User: A phenylalanine sits on a strand at the binding site of my target, a GRAM domain-containing protein from Janibacter.
The target is: MKSPKHLLLPGEVVQDTWFANHTQHAQRAVGGRLFLTSHRLLFEPNSIDAALAGQPWAAPLGSIDRAVVTGIDLSQFFGGGLRRRLVVSFKDGSNALFVVNGAARKAAAITAAAGR
My starting 74-residue minibinder is: RKKIIKYIIDNLDEEDLELVKKYYKKSKGNPKLLSKKERSELKQFFWIIFGSIDEEVFDDEFIDEFFEKFKKEQ

A model of the two together, with the target as the first chain:
């Protein structure tokens, strides 16, 4: 199992990792990897996307309300917004948007981790 | 190109392996035998990984090299 380049928190263990595309500011679609850890959901862009201003991202599991799959995201406006998306909803009402292969299983894994 | 392909192959998850094996098997390792739909699905997979790379980079030559590396890693 691949580990993130970013330092893990004390006692933090990576539980799963997946290729993922993260929608960032200005609707940029950034390729990289998600890491589901004992403490957080982490996103780390690949070196190519990072060189083109893709950003790492993280959220504590305790801040997550749920993860679900949706079929349509009009915020990507004609650029592929009809694809199934992984939506991570936060307790503060905000969302993070990803595209992953096998989104239903991965949404369930994130939701389960958030409820622990 | 070779670094990109190695990065992909070294990090395939269970669903990714299912996708790659499916299209490798259907094509018998020759990307010219993939349908338009099948090529599009494979290109979407590469786009998930590398959102900043132009989709046209993932042409038949790229897929051929990817399949060759995948075969060696089996």
How do they meet?

Advisor: That phenylalanine, target F19, lies against the binder's first and third helices. Acidic binder residues face target R105 and K106, and the loop after helix 3 runs past target I48 and D49. All structures and binding outcomes here come from computation, not laboratory measurement.

User: Does changing the binder with I48V and I53R do anything to binding?

Advisor: Yes, it is predicted to weaken it. Binder I48, in helix 3, nestles among target F19, A20, V99 and V100, while loop residue I53 touches the target's own I48. The variant cannot be placed reliably, but a shorter side chain and a new charge may both suit these nonpolar surfaces poorly.

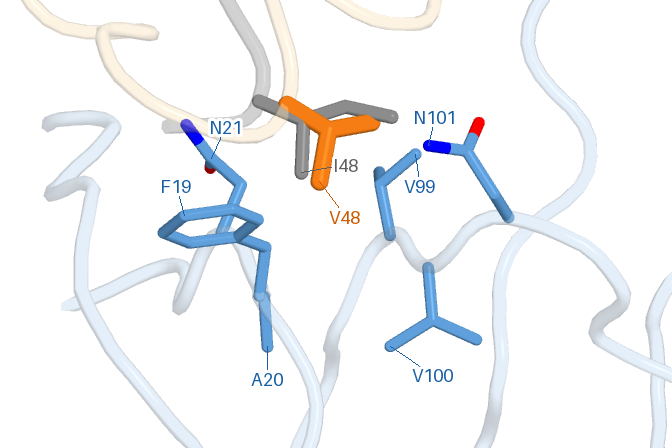
I48V, with the old side chain gray, the new one orange, and target residues including F19, V99 and V100 blue. These views use one predicted model apiece and draw its polar contacts as dashes; only those that persist from model to model count as bonds in the text.

User: Do W47Q and I49E tend to improve or spoil binding?

Advisor: They are expected to spoil it badly, leaving no dependable pose. In helix 3, W47 rests on target N21, A29 and V99, and I49 on target F19. Losing the large ring or putting a charge beside phenylalanine could be responsible.

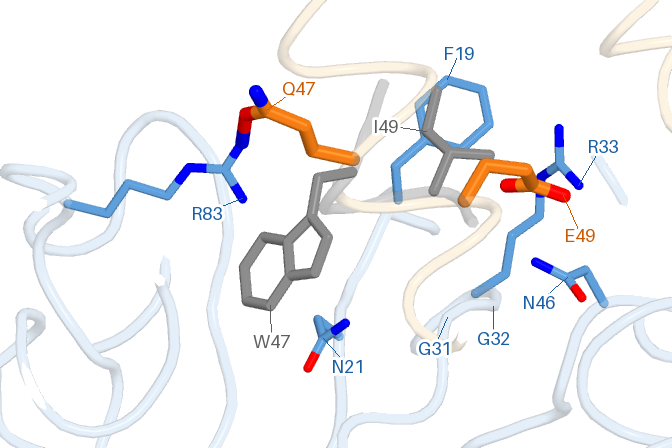
W47Q and I49E with target F19, N21 and G32.

User: D13Q, F50L and S52M: keep or toss?

Advisor: Toss; predicted binding worsens. Among these loop changes, Q13 gives up target W18 and the K106 salt bridge for target M1 and K2. L50 keeps its partners, while M52 gains contact with target A29 and V30 but loses side-chain hydrogen bonds to R28 and D49. The polar losses may outweigh the gains.

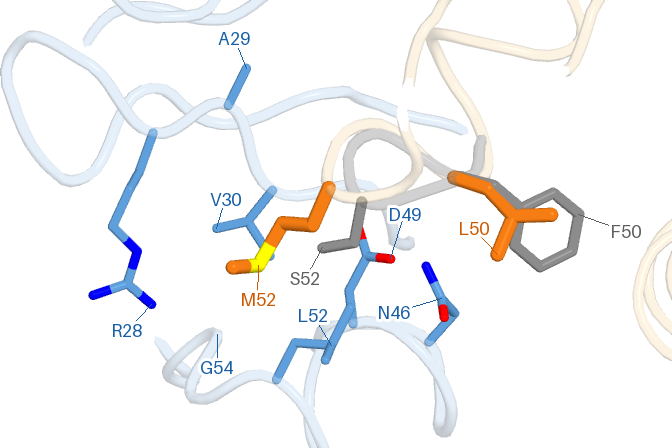
S52M and F50L with target R28, N46 and D49.

User: Which way do I48N and F50W shift affinity?

Advisor: Downward; computed affinity drops, and the pose is uncertain. Asparagine brings a polar amide to the nonpolar patch around target V99, and tryptophan may be too bulky where binder F50 meets target N46 and I48.

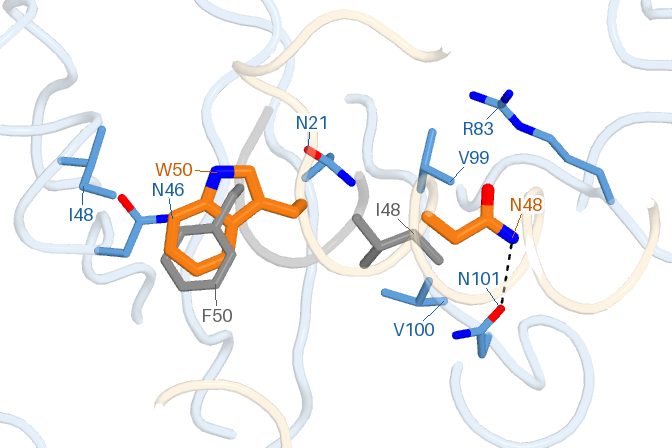
I48N and F50W with target N46, I48 and V99.

User: Do Y7M and I49M give the target a stronger partner?

Advisor: No, a far weaker one is predicted, with no trustworthy placement. Binder Y7, in helix 1, and I49 both lean on target F19. Flexible methionines may cover that ring less snugly.

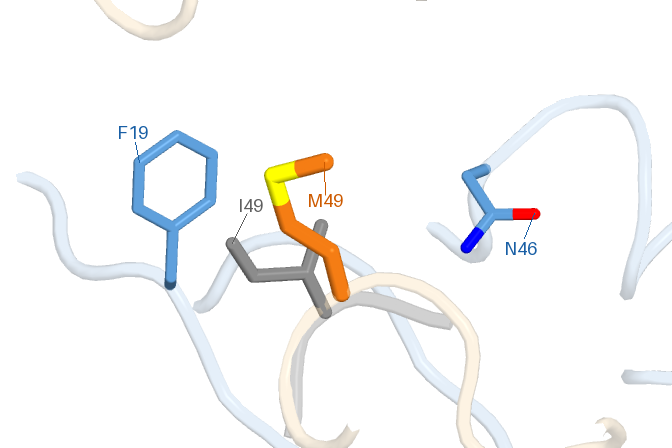
I49M with target F19 and N46.

User: Do E15D, S40A and Q44F affect binding at all?

Advisor: Yes, they strengthen modelled binding, making this the current lead. In helix 2, D15 keeps the salt bridges to target R105 and K106. In helix 3, A40 grazes target F78, and F44 retains target R83 while reaching V99. That added nonpolar contact plausibly helps, though the trial isolates no single change.

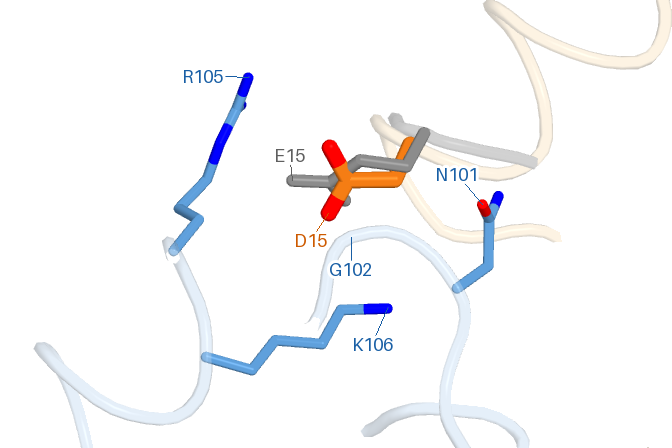
E15D with target N101, R105 and K106.

User: Would D15K, F50H and S52N improve or spoil that lead?

Advisor: They are predicted to spoil it severely, and no clear pose emerges. Lysine puts a positive charge where D15 pairs with target R105 and K106, suggesting repulsion. The loop changes may also disturb contacts with target I48 and D49.

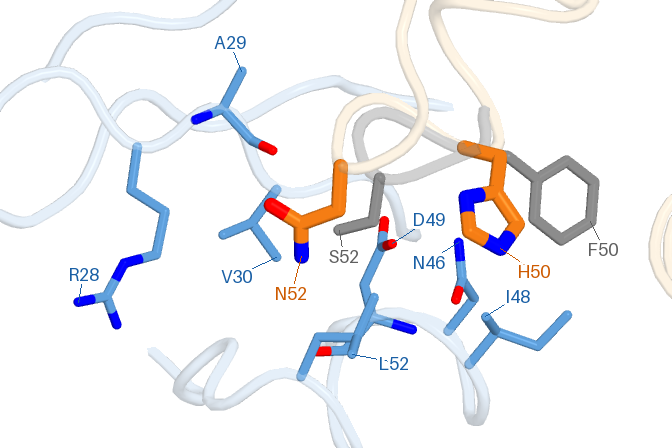
S52N and F50H with target N46, I48 and D49.

User: Keep or toss I4M with K37I?

Advisor: Keep; computed binding improves, and both join the current lead. M4, in helix 1, touches target I48 as isoleucine does, and position 37, in helix 3, has no lasting target contact either way. The contacts do not explain the gain.

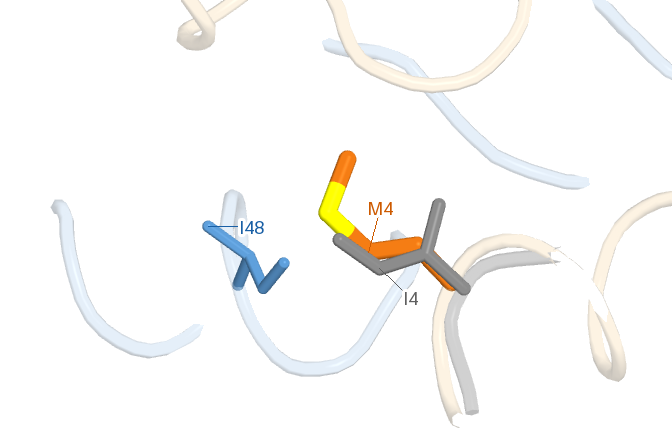
I4M with target I48.

User: Where does affinity go with I8L and I49A?

Advisor: Downward, in the prediction. L8, in helix 1, sits more fully against target F19, and binder F45 now reaches that ring too. A49 still touches it and keeps its backbone hydrogen bonds to target G32 and N46. Nothing here clearly accounts for the drop.

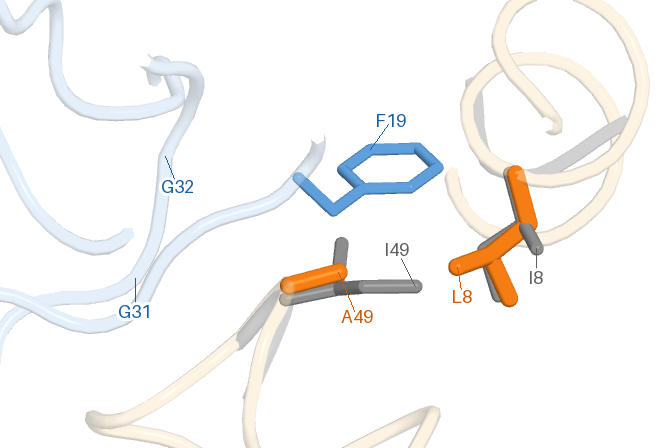
I49A and I8L with target F19, G31 and G32.

User: Do D15Q and F44E make a stronger partner than the current lead?

Advisor: No, a much weaker one is expected. Neutral Q15 loses the salt bridges to target R105 and K106. E44 forms one with target R83 but leaves V99, so the new charge pair apparently cannot repay the losses.

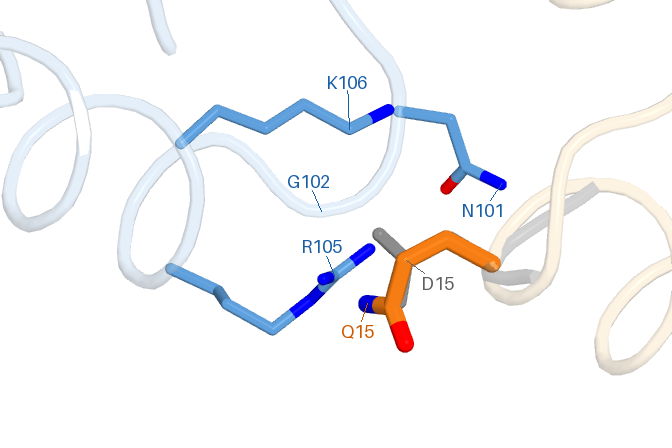
D15Q with target N101, R105 and K106.

User: Do D13P, F44L and W47P do anything to binding?

Advisor: Yes, they greatly weaken predicted binding. P13 loses the salt bridge to target K106, L44 leaves target R83 and V99, and P47 only brushes target N21. The binder shifts, shedding helix 1 contacts. Proline, lacking a backbone amide hydrogen, may also distort helix 3.

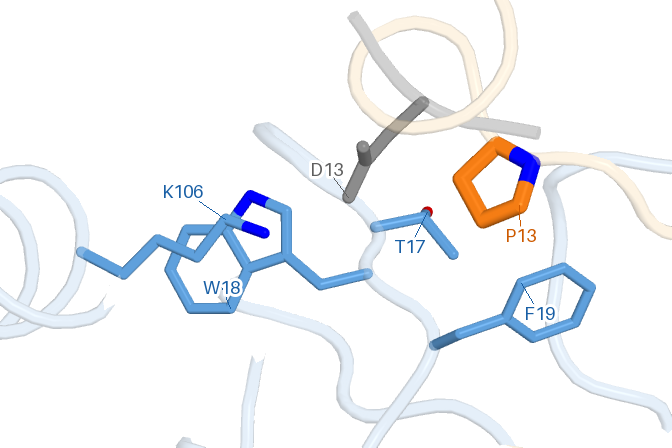
D13P with target W18, F19 and K106.

User: Do R1M, I8L and I49A together improve or spoil binding?

Advisor: They are predicted to improve it, and all three enter the current lead. Binder L8 and F45 again close on target F19, and A49 keeps its backbone bonds. Only R1M separates this from the earlier losing pair, yet neither R1 nor M1 holds a target contact, so the interface leaves the reversal unexplained.

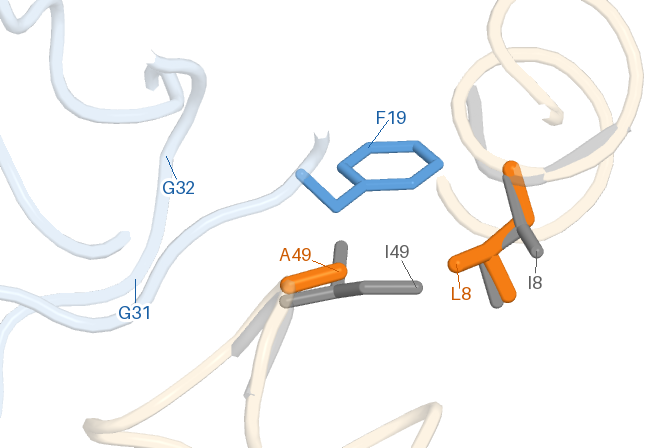
I49A and I8L beside target F19, G31 and G32.

User: L8P, F45I and S52L: keep or toss?

Advisor: Toss; modelled binding worsens sharply, with no settled pose. Binder L8 and F45 both touch target F19, so a possible kink in helix 1 and a lost aromatic ring could undo that packing. Leucine also lacks the hydroxyl that S52 offers target D49.

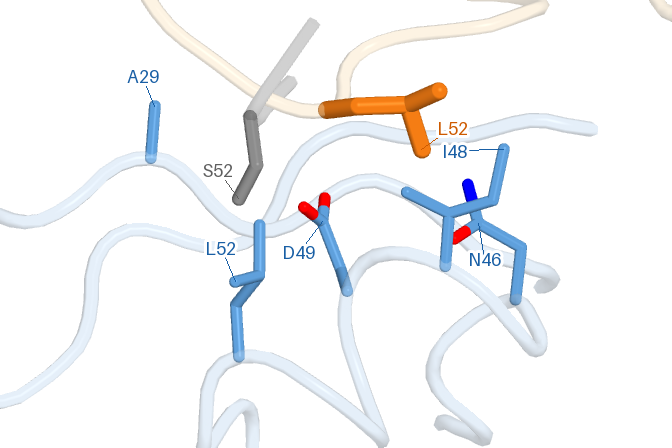
S52L with target I48, D49 and L52.

User: Predict the direction of affinity for M4F with F50H.

Advisor: Steeply downward, as computed. F4 loses methionine's contact with target I48, and binder I53 lets go of it too. H50 keeps its packing and adds a hydrogen bond to target D49, which seems insufficient to offset the lost nonpolar cover.

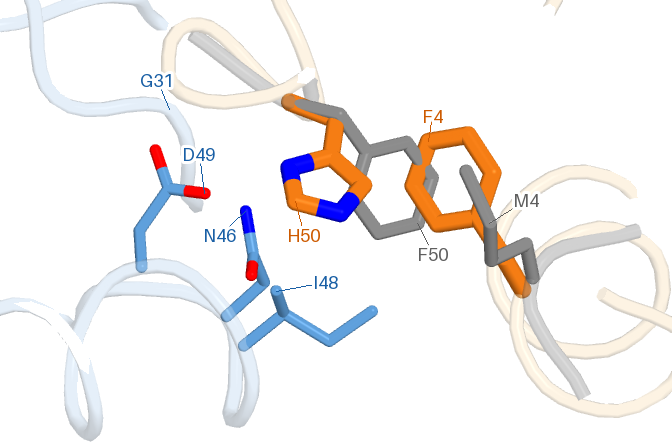
F50H and M4F with target N46, I48 and D49.

User: Is a binder with D16L, F44S and A49M a stronger partner?

Advisor: No, it is predicted to be far weaker, and its placement is unresolved. Leucine cannot reproduce the hydrogen bond from binder D16, in helix 2, to target N101. Serine removes the ring lying on target R83 and V99, and methionine may crowd the backbone pairing at target G32.

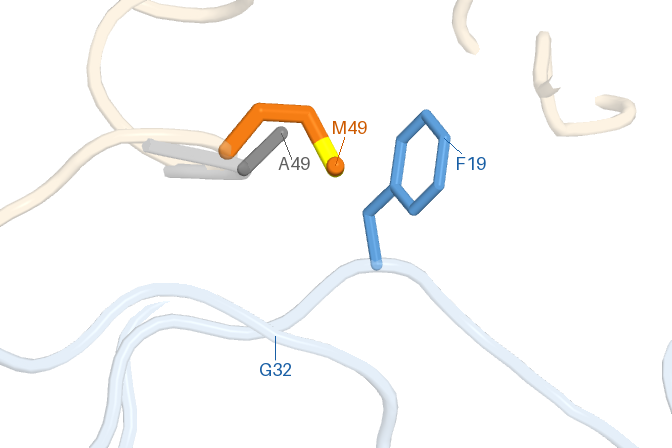
A49M with target F19 and G32.

User: Do I48S and A49V make any difference?

Advisor: Yes, computed binding weakens greatly. S48 abandons the nonpolar patch for hydrogen bonds to target N21 and R83. V49 loses the backbone bond to target G32, and binder W47 comes off target N21 and V99. Polar contacts seem a poor substitute for isoleucine's packing.

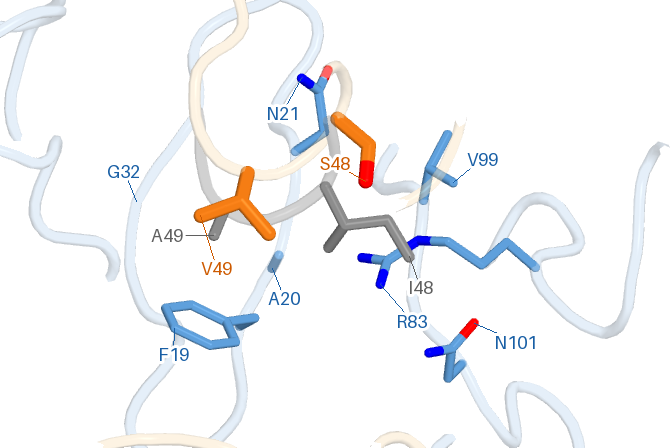
I48S and A49V with target F19, G32, R83 and V99.

User: Would Y7S, L8F and L12V help or spoil binding?

Advisor: They are expected to spoil it badly, without a reliable pose. Serine probably cannot span target F19, R33 and N46 as Y7 does. Phenylalanine at binder position 8 might crowd target F19, which loop residue L12 only skims.

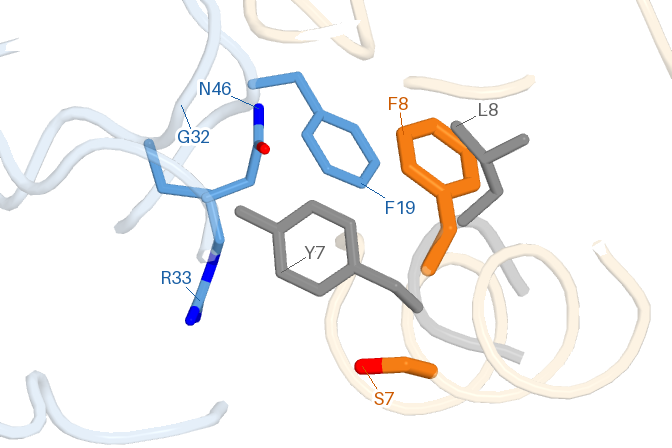
Y7S and L8F, overlaid on the earlier design's pose, with target F19, R33 and N46.

User: Keep or toss E14A with D16K?

Advisor: Toss; predicted binding is much worse, and the docking is uncertain. In helix 2, E14 pairs with target R105, and D16 hydrogen-bonds to target N101. Removing both acids and adding lysine probably ruins the charge match.

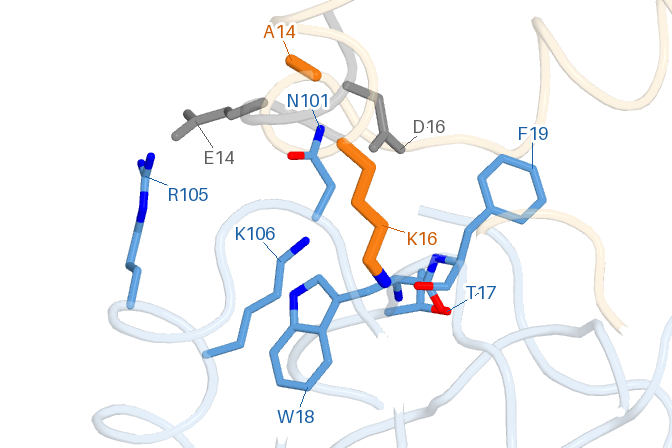
D16K and E14A, overlaid on the earlier design's pose, with target N101, R105 and K106.

User: Which way do M4E and D15L move affinity?

Advisor: Downward; modelled affinity falls a long way. E4 hardly reaches target I48, a nonpolar partner for methionine. L15 touches target G102 and R105 but forfeits aspartate's salt bridges. Backbone bonds to target N101, N21 and G32 also disappear, suggesting wider loosening.

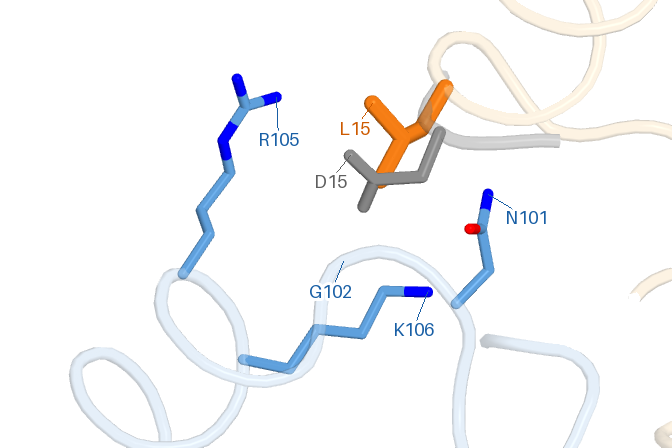
D15L with target N101, G102, R105 and K106.

User: Which design is best overall?

Advisor: The one carrying R1M, I4M, I8L, E15D, K37I, S40A, Q44F and I49A. It is predicted to bind far better than the start, with a confidently modelled interface.
Its sequence is: MKKMIKYLIDNLDEDDLELVKKYYKKSKGNPKLLSKIERAELKFFFWIAFGSIDEEVFDDEFIDEFFEKFKKEQ

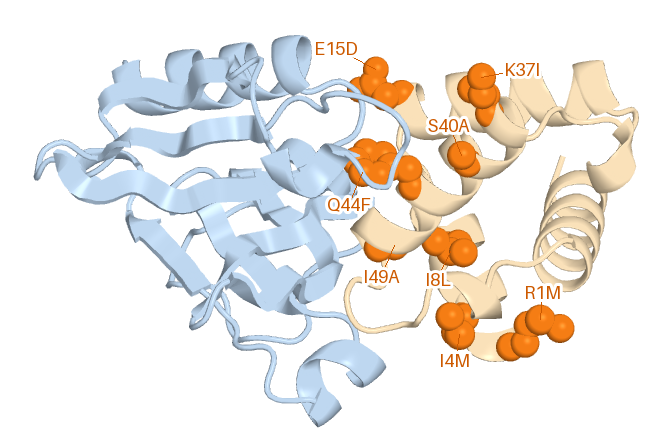
The final complex, with the target pale blue, the binder pale orange, and side chains that differ from the start as orange spheres.

User: What does this target want from a binder?

Advisor: Since every trial combines changes, the preferences at single positions are inferences. The predictions favor nonpolar cover for target F19 from binder Y7, L8, F45 and I48, extended toward target V99 by aromatic F44 and W47. Binder position 49 accommodates isoleucine or alanine, with its backbone bonded to target G32 and N46.

They also favor acids at binder positions 13 to 16, facing target N101, R105 and K106. Target I48 suits nonpolar partners such as binder M4, F50 and I53, and target D49 suits a small hydrogen-bond donor such as binder S52.

They disfavor designs with neutral or positive replacements in the acidic stretch, polar residues at binder position 48, methionine at 49, lost rings at 7, 44 or 47, or proline in the contacting helices.